Engineer: An arginine on a helix, next to a cluster of phenylalanines, marks this site on an EthD domain-containing protein from Alphaproteobacteria.

The target is: MSASYIVRYHGTAPDPTAFVDHYRNSHAPILQRFPGIGSLVLHKGADFTDPFPVNPGGNLLIAEMTFDDLPSLNAALASSARADARDDFREFPAFDGEVTHQAFVSERLF

The starting nanobody is: QVQLQESGGGLVQPGGSLRLSCAASGTSVRLLNAGWYRQAPGKERELVASINGKGTIYYAESVEGRFTISRDNVKNTLYLQMNSLKPEDTAMYYCRDVLYNSWGQGTQVTVSS

The two are predicted to dock like this:
């Protein structure tokens, strides 16, 4: 099983393009230096059509980082690159919402 | 451990002014990506004003030109100067850094004749 570190930006940004640009140009290069990081996928909120009733999510962005296992994920979070990523957050454009962090143990089913 | 404490709310007449304070501890206020939020009864919280580490400032359209956000590094405090207050500004006001999701008690602002 692999491990994923998922950061959810639930809410809105007054300037969503500037927010994503900061993530892509400043934040992501820092995350690339995380020891043991396997991938980073940035999920941008999108409109969709589902013929059945659903409760749409409210995330501007979801960042998904993958690691070989939880020990590797935890080592990355203890790294100086993680500290740099926290410092970079002071530079993000305005955001009206909540930012949450969660680790997952991931199982591929197909 | 970062903590933010709001104060300075009160009752004021329309057209009046108040200055809200947000005292920071556990970090320098210069290092925050912080803002003022408000919640009126029956409404969602909304971002009113923010200032990031570069000093980039945002104001909601409803308050632009009337409210001013600032930092005082000596007192380690974030301020919201609110001028030309309207009844629509009545709300509980909260100070919060974008990464620290806990909400304090807030400070009540009531604009009423």

Analyst: That is the target's Arg90, numbering each chain sequentially rather than by an antibody scheme. All structures and binding effects here are computed predictions, not experimental results.

Engineer: The starting design is our reference. Its Asn33 hydrogen-bonds to the backbone of target Phe89 and Phe92 and touches Arg90, while its Leu99 rests on Phe89. What do N33Y and L99F do?

Analyst: The variant is predicted to bind worse. Tyr33 bonds to the target backbone at Phe92, Pro93 and Phe95, and Phe99 lies against Arg86, Phe89 and Arg90. Binder Val98 and Asn101 each lose a contact, perhaps because the larger rings shift CDR3.

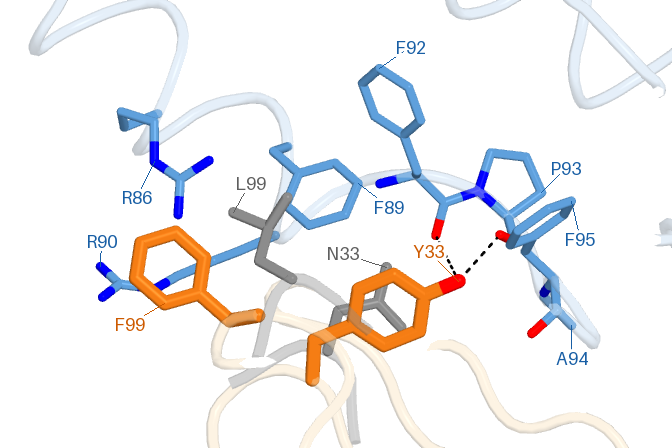
N33Y and L99F near target Phe89 and Arg90, with old side chains gray, new ones orange and target residues blue. Here and below, any dashes link polar atoms that lie close in one sampled model; the text counts only contacts that most of the models share.

Engineer: What about L31M with R96I? Binder Leu31 touches Arg90, and binder Arg96 bonds to the backbone of target Gly97.

Analyst: The prediction is essentially unchanged, so the reference stays. Met31 only grazes Arg90 and Ile96 has no lasting partner. Binder Arg45 may compensate by engaging target Asp96 and Gly97.

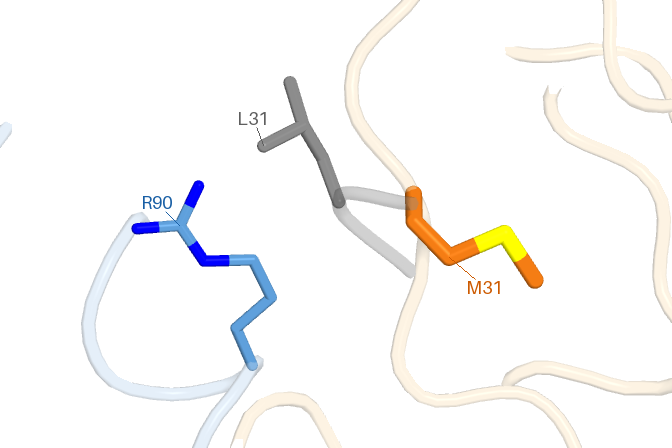
L31M beside target Arg90.

Engineer: Take G53T, Y58R, V98P and N101L. On the target, Gly53 bonds to Arg90's backbone, Tyr58 covers Pro14 and Ala94, Val98 meets Phe89 and Phe95, and Asn101 meets Glu98 and Val99.

Analyst: The modelled interface deteriorates sharply. The nanobody has no reliable placement, so contacts cannot single out a cause.

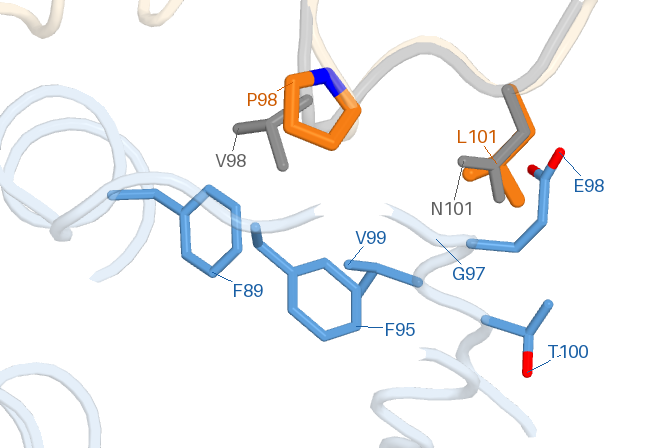
N101L and V98P overlaid on the earlier pose, near target Phe95 and Glu98.

Engineer: And L31E with L99Y, replacing the leucines on target Arg90 and Phe89?

Analyst: This pair is predicted to bind better and becomes the reference. Glu31 forms a salt bridge with Arg90. Tyr99 nestles among target Tyr9, Phe89, Phe92 and Val99, its backbone bonding to Arg86. Charge pairing and fuller hydrophobic burial may both help, although binder Asn101 loses a hydrogen bond.

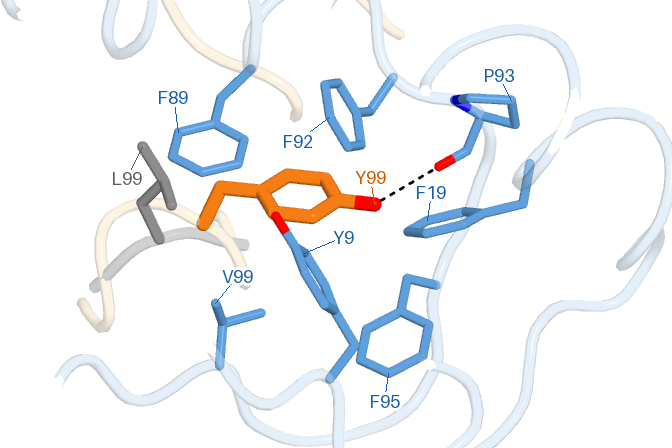
L99Y among target Tyr9, Phe89, Phe92 and Val99.

Engineer: How do N33S and Y58R fare? They replace the asparagine bonded to the target backbone and the ring on Pro14 and Ala94.

Analyst: They come out far behind in the prediction, with no dependable pose. Serine may be too short for those bonds, and arginine may suit the nonpolar patch poorly.

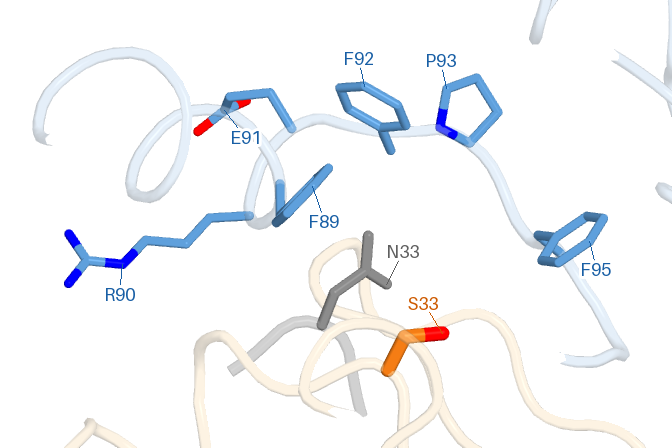
N33S near target Phe89, Arg90 and Phe92.

Engineer: Y58M and Y99I replace two tyrosines, one on target Pro14 and Ala94, the other in the aromatic pocket around Phe89. What follows?

Analyst: Binding is predicted to weaken greatly. Met58 keeps both partners, while Ile99 touches Phe89 and Arg90 but loses target Tyr9, Phe92 and Val99. An underfilled pocket is plausible, though Met58 may contribute.

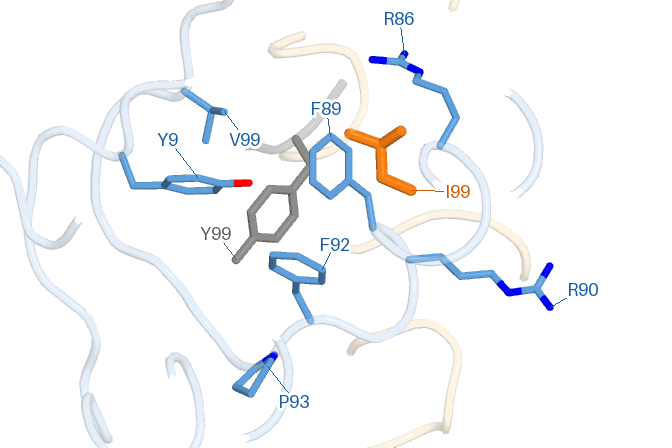
Y99I near target Tyr9, Phe89 and Arg90.

Engineer: Consider N33W, S50L, V98E and Y99F. Asn33 holds the target backbone, Ser50 grazes target Ala94, Val98 touches target Phe95, and Tyr99 occupies the pocket.

Analyst: The variant is predicted to bind far worse, and its position is uncertain. Tryptophan's bulk or a charge beside Phe95 could be responsible.

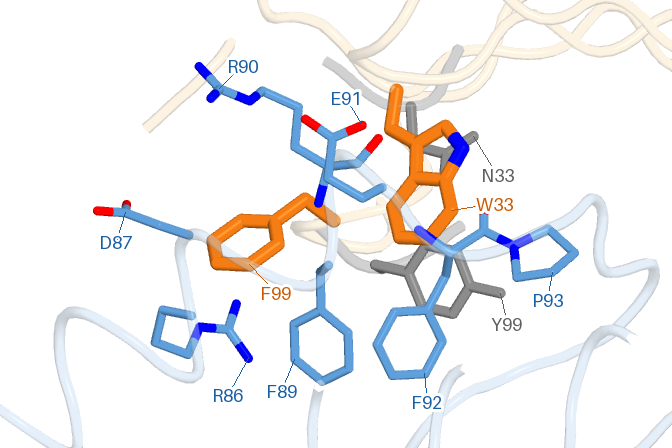
Y99F and N33W overlaid on the earlier pose, near target Phe89 and Arg90.

Engineer: Suppose Y99F, at that pocket, comes with R96M, replacing an arginine now salt-bridged to target Glu98?

Analyst: It comes out about level in the prediction and is not kept. Phe99 additionally reaches target Phe19 and Phe95, Met96 has no stable contact, and binder Arg45 bonds to target Gly97. Gains and losses may cancel.

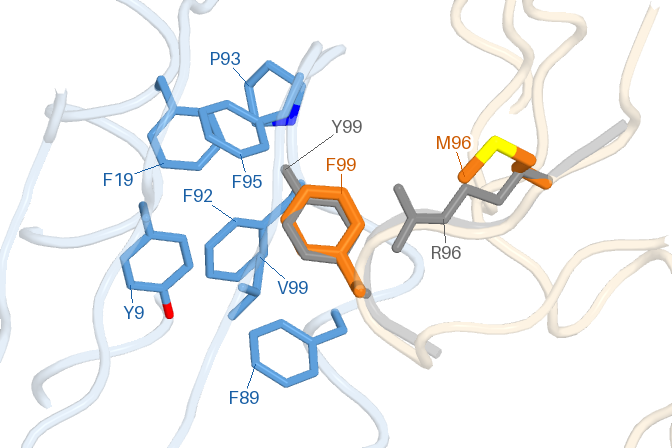
Y99F and R96M, with target Tyr9, Phe19 and Phe95.

Engineer: What of S50T, G53S, Y58N and Y99S? Ser50 brushes target Ala94, Gly53 bonds to Arg90, and the tyrosines cover the Pro14 patch and the pocket.

Analyst: The modelled interface deteriorates severely, leaving no trustworthy pose. Trading two rings for small polar groups probably removes much hydrophobic packing.

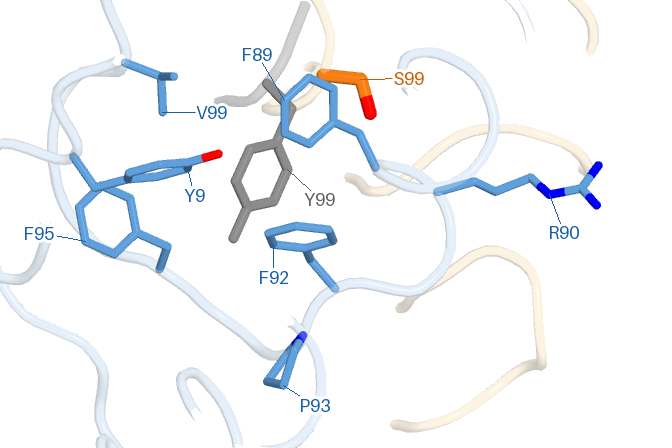
Y99S overlaid on the earlier pose, near target Tyr9, Phe89 and Phe92.

Engineer: And E31D, L32V, N33Y and K54R? Glu31 pairs with Arg90, which binder Leu32 skims; Asn33 holds the target backbone, and Lys54 contacts target Glu91.

Analyst: These are predicted to weaken binding greatly, and no placement is convincing. Both variants carrying Tyr33 fall behind, which casts suspicion on it without isolating it.

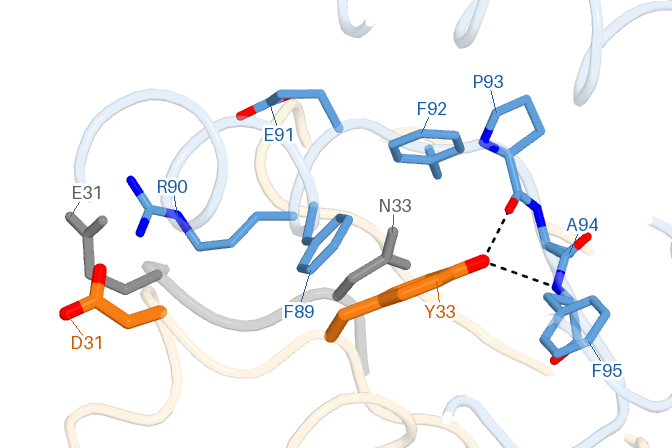
N33Y and E31D near target Arg90 and Phe92.

Engineer: Now R30E, G53R, V98P and Y99F. Binder Arg30 has no regular partner, Gly53 bonds to Arg90's backbone, Val98 touches Phe95, and Tyr99 sits in the pocket.

Analyst: The modelled interface improves, and all four replacements enter the reference. Arg53 keeps the backbone bond and forms salt bridges with target Asp87 and Glu91, which may outweigh its closeness to positive Arg90. Phe99 adds target Phe19 and Phe95, Pro98 stays on Phe95, and Glu30 remains unengaged. Arg53 offers an appealing explanation, but the credit cannot be divided.

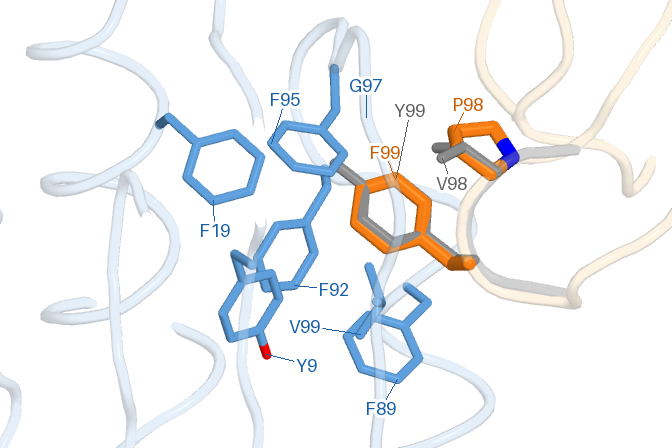
Y99F and V98P near target Phe19, Phe89 and Phe95.

Engineer: What happens with N33Q, R53G, K54R and F99E? The old residues hold, respectively, the target backbone, the Asp87 and Glu91 pair, Glu91, and the pocket.

Analyst: The variant comes out far behind in the prediction. Gln33 bonds to target Phe92 and Pro93, and Arg54 pairs with Glu91, but Gly53 has no salt bridges. Glu99 bonds to target His101 while losing most aromatic neighbours, suggesting that a charge suits this pocket poorly.

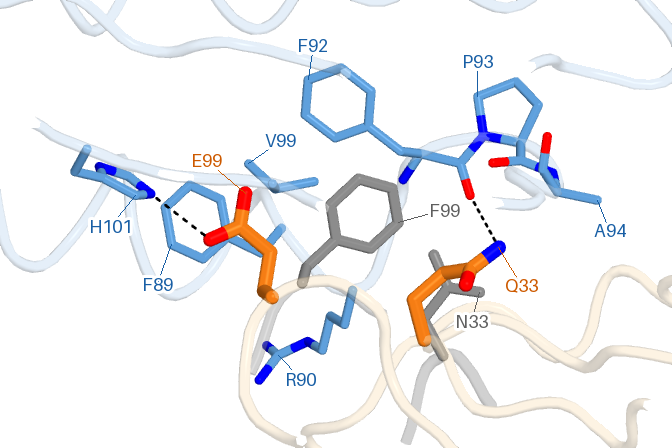
F99E and N33Q near target Phe89, Pro93 and His101.

Engineer: How about E30R, E31L, P98V and F99M? Glu30 is free, Glu31 now rests on Arg90 with a backbone bond, Pro98 touches Phe95, and Phe99 fills the pocket.

Analyst: The set is predicted to bind worse. Arg30 stays free, Leu31 hardly reaches Arg90, Val98 moves to Phe89, and Met99 lies on target Arg86 and Arg90. Binder Tyr37 also loses target Phe95 and Asp96, so vacating the pocket may accompany a wider loosening.

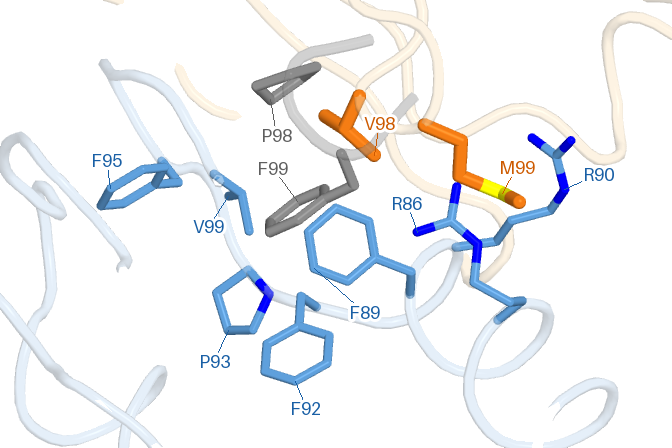
F99M and P98V near target Arg86, Phe89 and Arg90.

Engineer: Binder Lys54 leans on Glu91, while binder Arg96 holds target Gly97 and Glu98. What do K54D and R96K give?

Analyst: Predicted binding is far worse, with no settled pose. Asp54 might repel Glu91, and lysine may not reproduce arginine's bonding geometry.

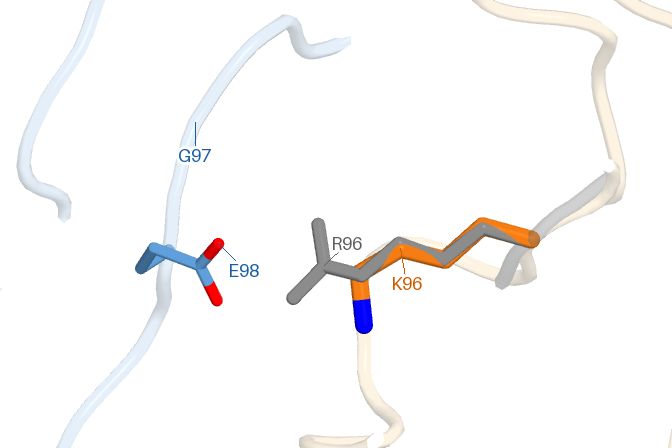
R96K overlaid on the earlier pose, beside target Gly97 and Glu98.

Engineer: Take E31Y, N33T, N52Q and F99D. Glu31 meets Arg90, Asn33 and Asn52 bond to the target backbone around Phe92, and Phe99 is in the pocket.

Analyst: The modelled interface deteriorates greatly, and the binder cannot be placed with confidence. Burying aspartate or altering the asparagines' reach could each be costly.

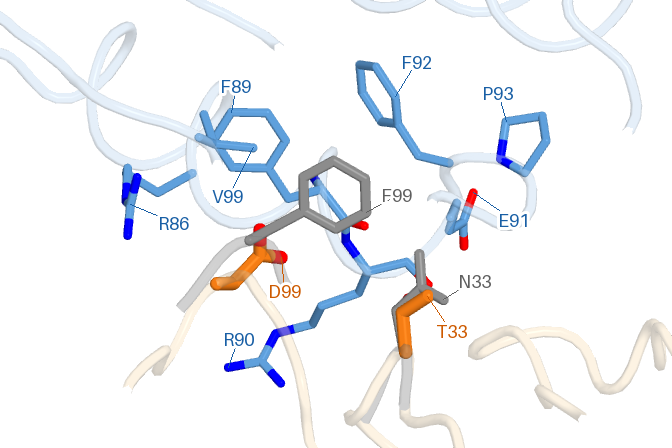
F99D and N33T overlaid on the earlier pose, near target Phe89 and Phe92.

Engineer: And just R53G with F99M, replacing the partners of the target's acidic pair and its pocket?

Analyst: They come out behind in the prediction. Gly53 keeps only the backbone bond, and Met99 touches target Arg86, Phe89 and Val99, missing the other rings. Binder Arg96 also loses its salt bridge. Reduced charge pairing and packing probably both matter.

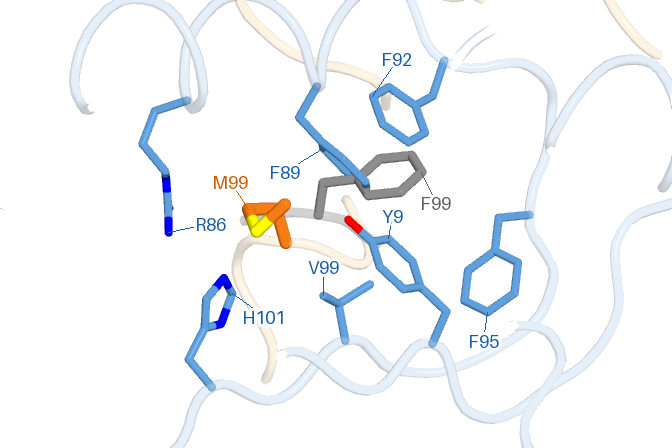
F99M near target Arg86, Phe89 and Val99.

Engineer: What about R53N and K54N, where the arginine bridges target Asp87 and Glu91 and the lysine touches Glu91?

Analyst: They are predicted to weaken binding severely, and no clear pose emerges. Removing both positive charges facing this acidic stretch is a likely reason.

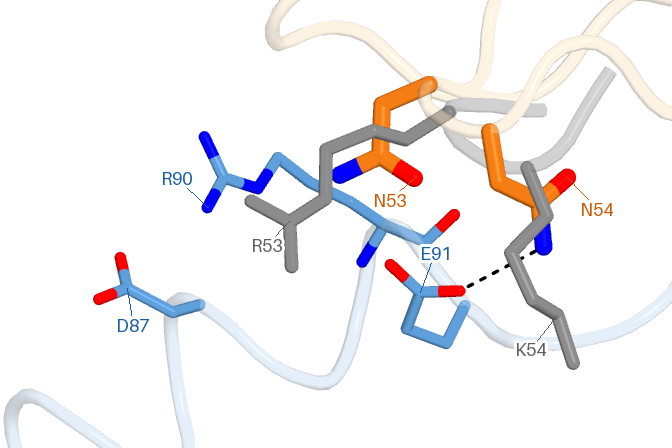
R53N and K54N near target Asp87, Arg90 and Glu91.

Engineer: E31S and R53Q change the glutamate on target Arg90 and that same bridging arginine. How does this compare?

Analyst: The variant is predicted to bind worse. Both new residues touch Arg90, and Gln53 retains the backbone bond. A neutral amide cannot form the salt bridges, which may explain the decline.

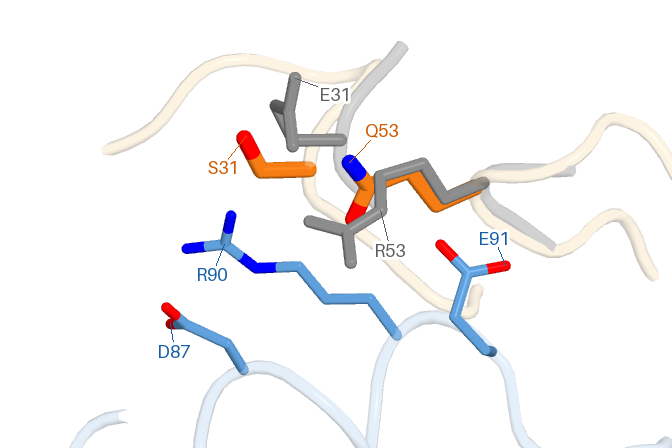
R53Q and E31S near target Asp87, Arg90 and Glu91.

Engineer: Consider E31L, N33Q, R53G and K54R. On the target, the old residues meet Arg90, the Phe89 and Phe92 backbone, the acidic pair, and Glu91.

Analyst: This comes out far behind in the prediction, even with Phe99 retained. Leu31 touches Arg90 and Arg54 pairs with Glu91, but Arg53's bridges vanish. Gln33 shifts to Phe92 and Pro93, and binder Asn52 loses its bond to Phe92, suggesting a disturbed hydrogen-bond network.

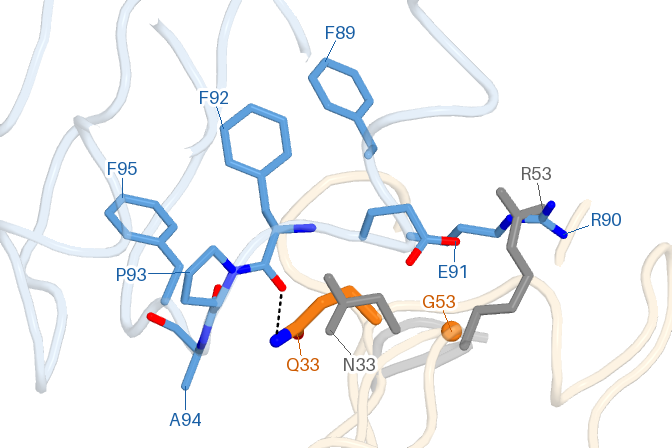
N33Q and R53G near target Arg90, Phe92 and Pro93.

Engineer: Which design is best overall?

Analyst: The reference carrying R30E, L31E, G53R, V98P and L99F. It is predicted to bind far better than the start, with a confidently modelled interface.

Its sequence is: QVQLQESGGGLVQPGGSLRLSCAASGTSVEELNAGWYRQAPGKERELVASINRKGTIYYAESVEGRFTISRDNVKNTLYLQMNSLKPEDTAMYYCRDPFYNSWGQGTQVTVSS

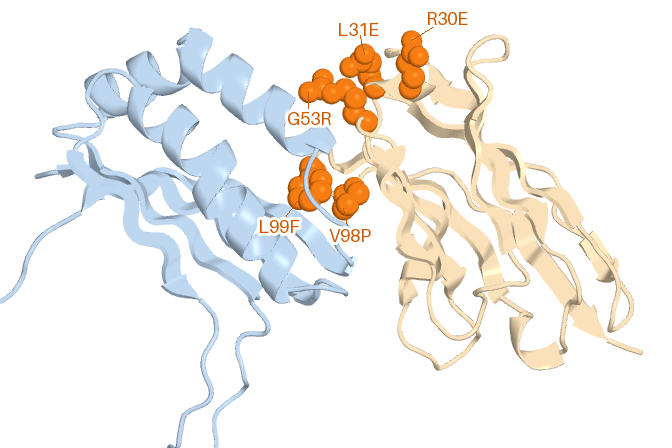
The final complex, with the target pale blue, the binder pale orange and side chains that differ from the start as orange spheres.

Engineer: What does this target want from a binder?

Analyst: The predictions favor an aromatic ring at binder position 99 for the phenylalanine-rich pocket, arginine at 53 facing target Asp87 and Glu91, and glutamate at 31 beside Arg90. They favor keeping binder Asn33 and Asn52 for backbone bonds, Tyr58 on the nonpolar patch, and a positive residue at 54. Binder Tyr37, Leu47, Arg96 and Pro98 hold the target from Phe95 to Glu98, though Arg96 is sometimes replaceable.

Variants with small, aliphatic or acidic residues at 99, any tested replacement at 33 or 58, or less positive charge at 53 and 54 all fall behind. Since every variant combines replacements, these preferences remain inferences.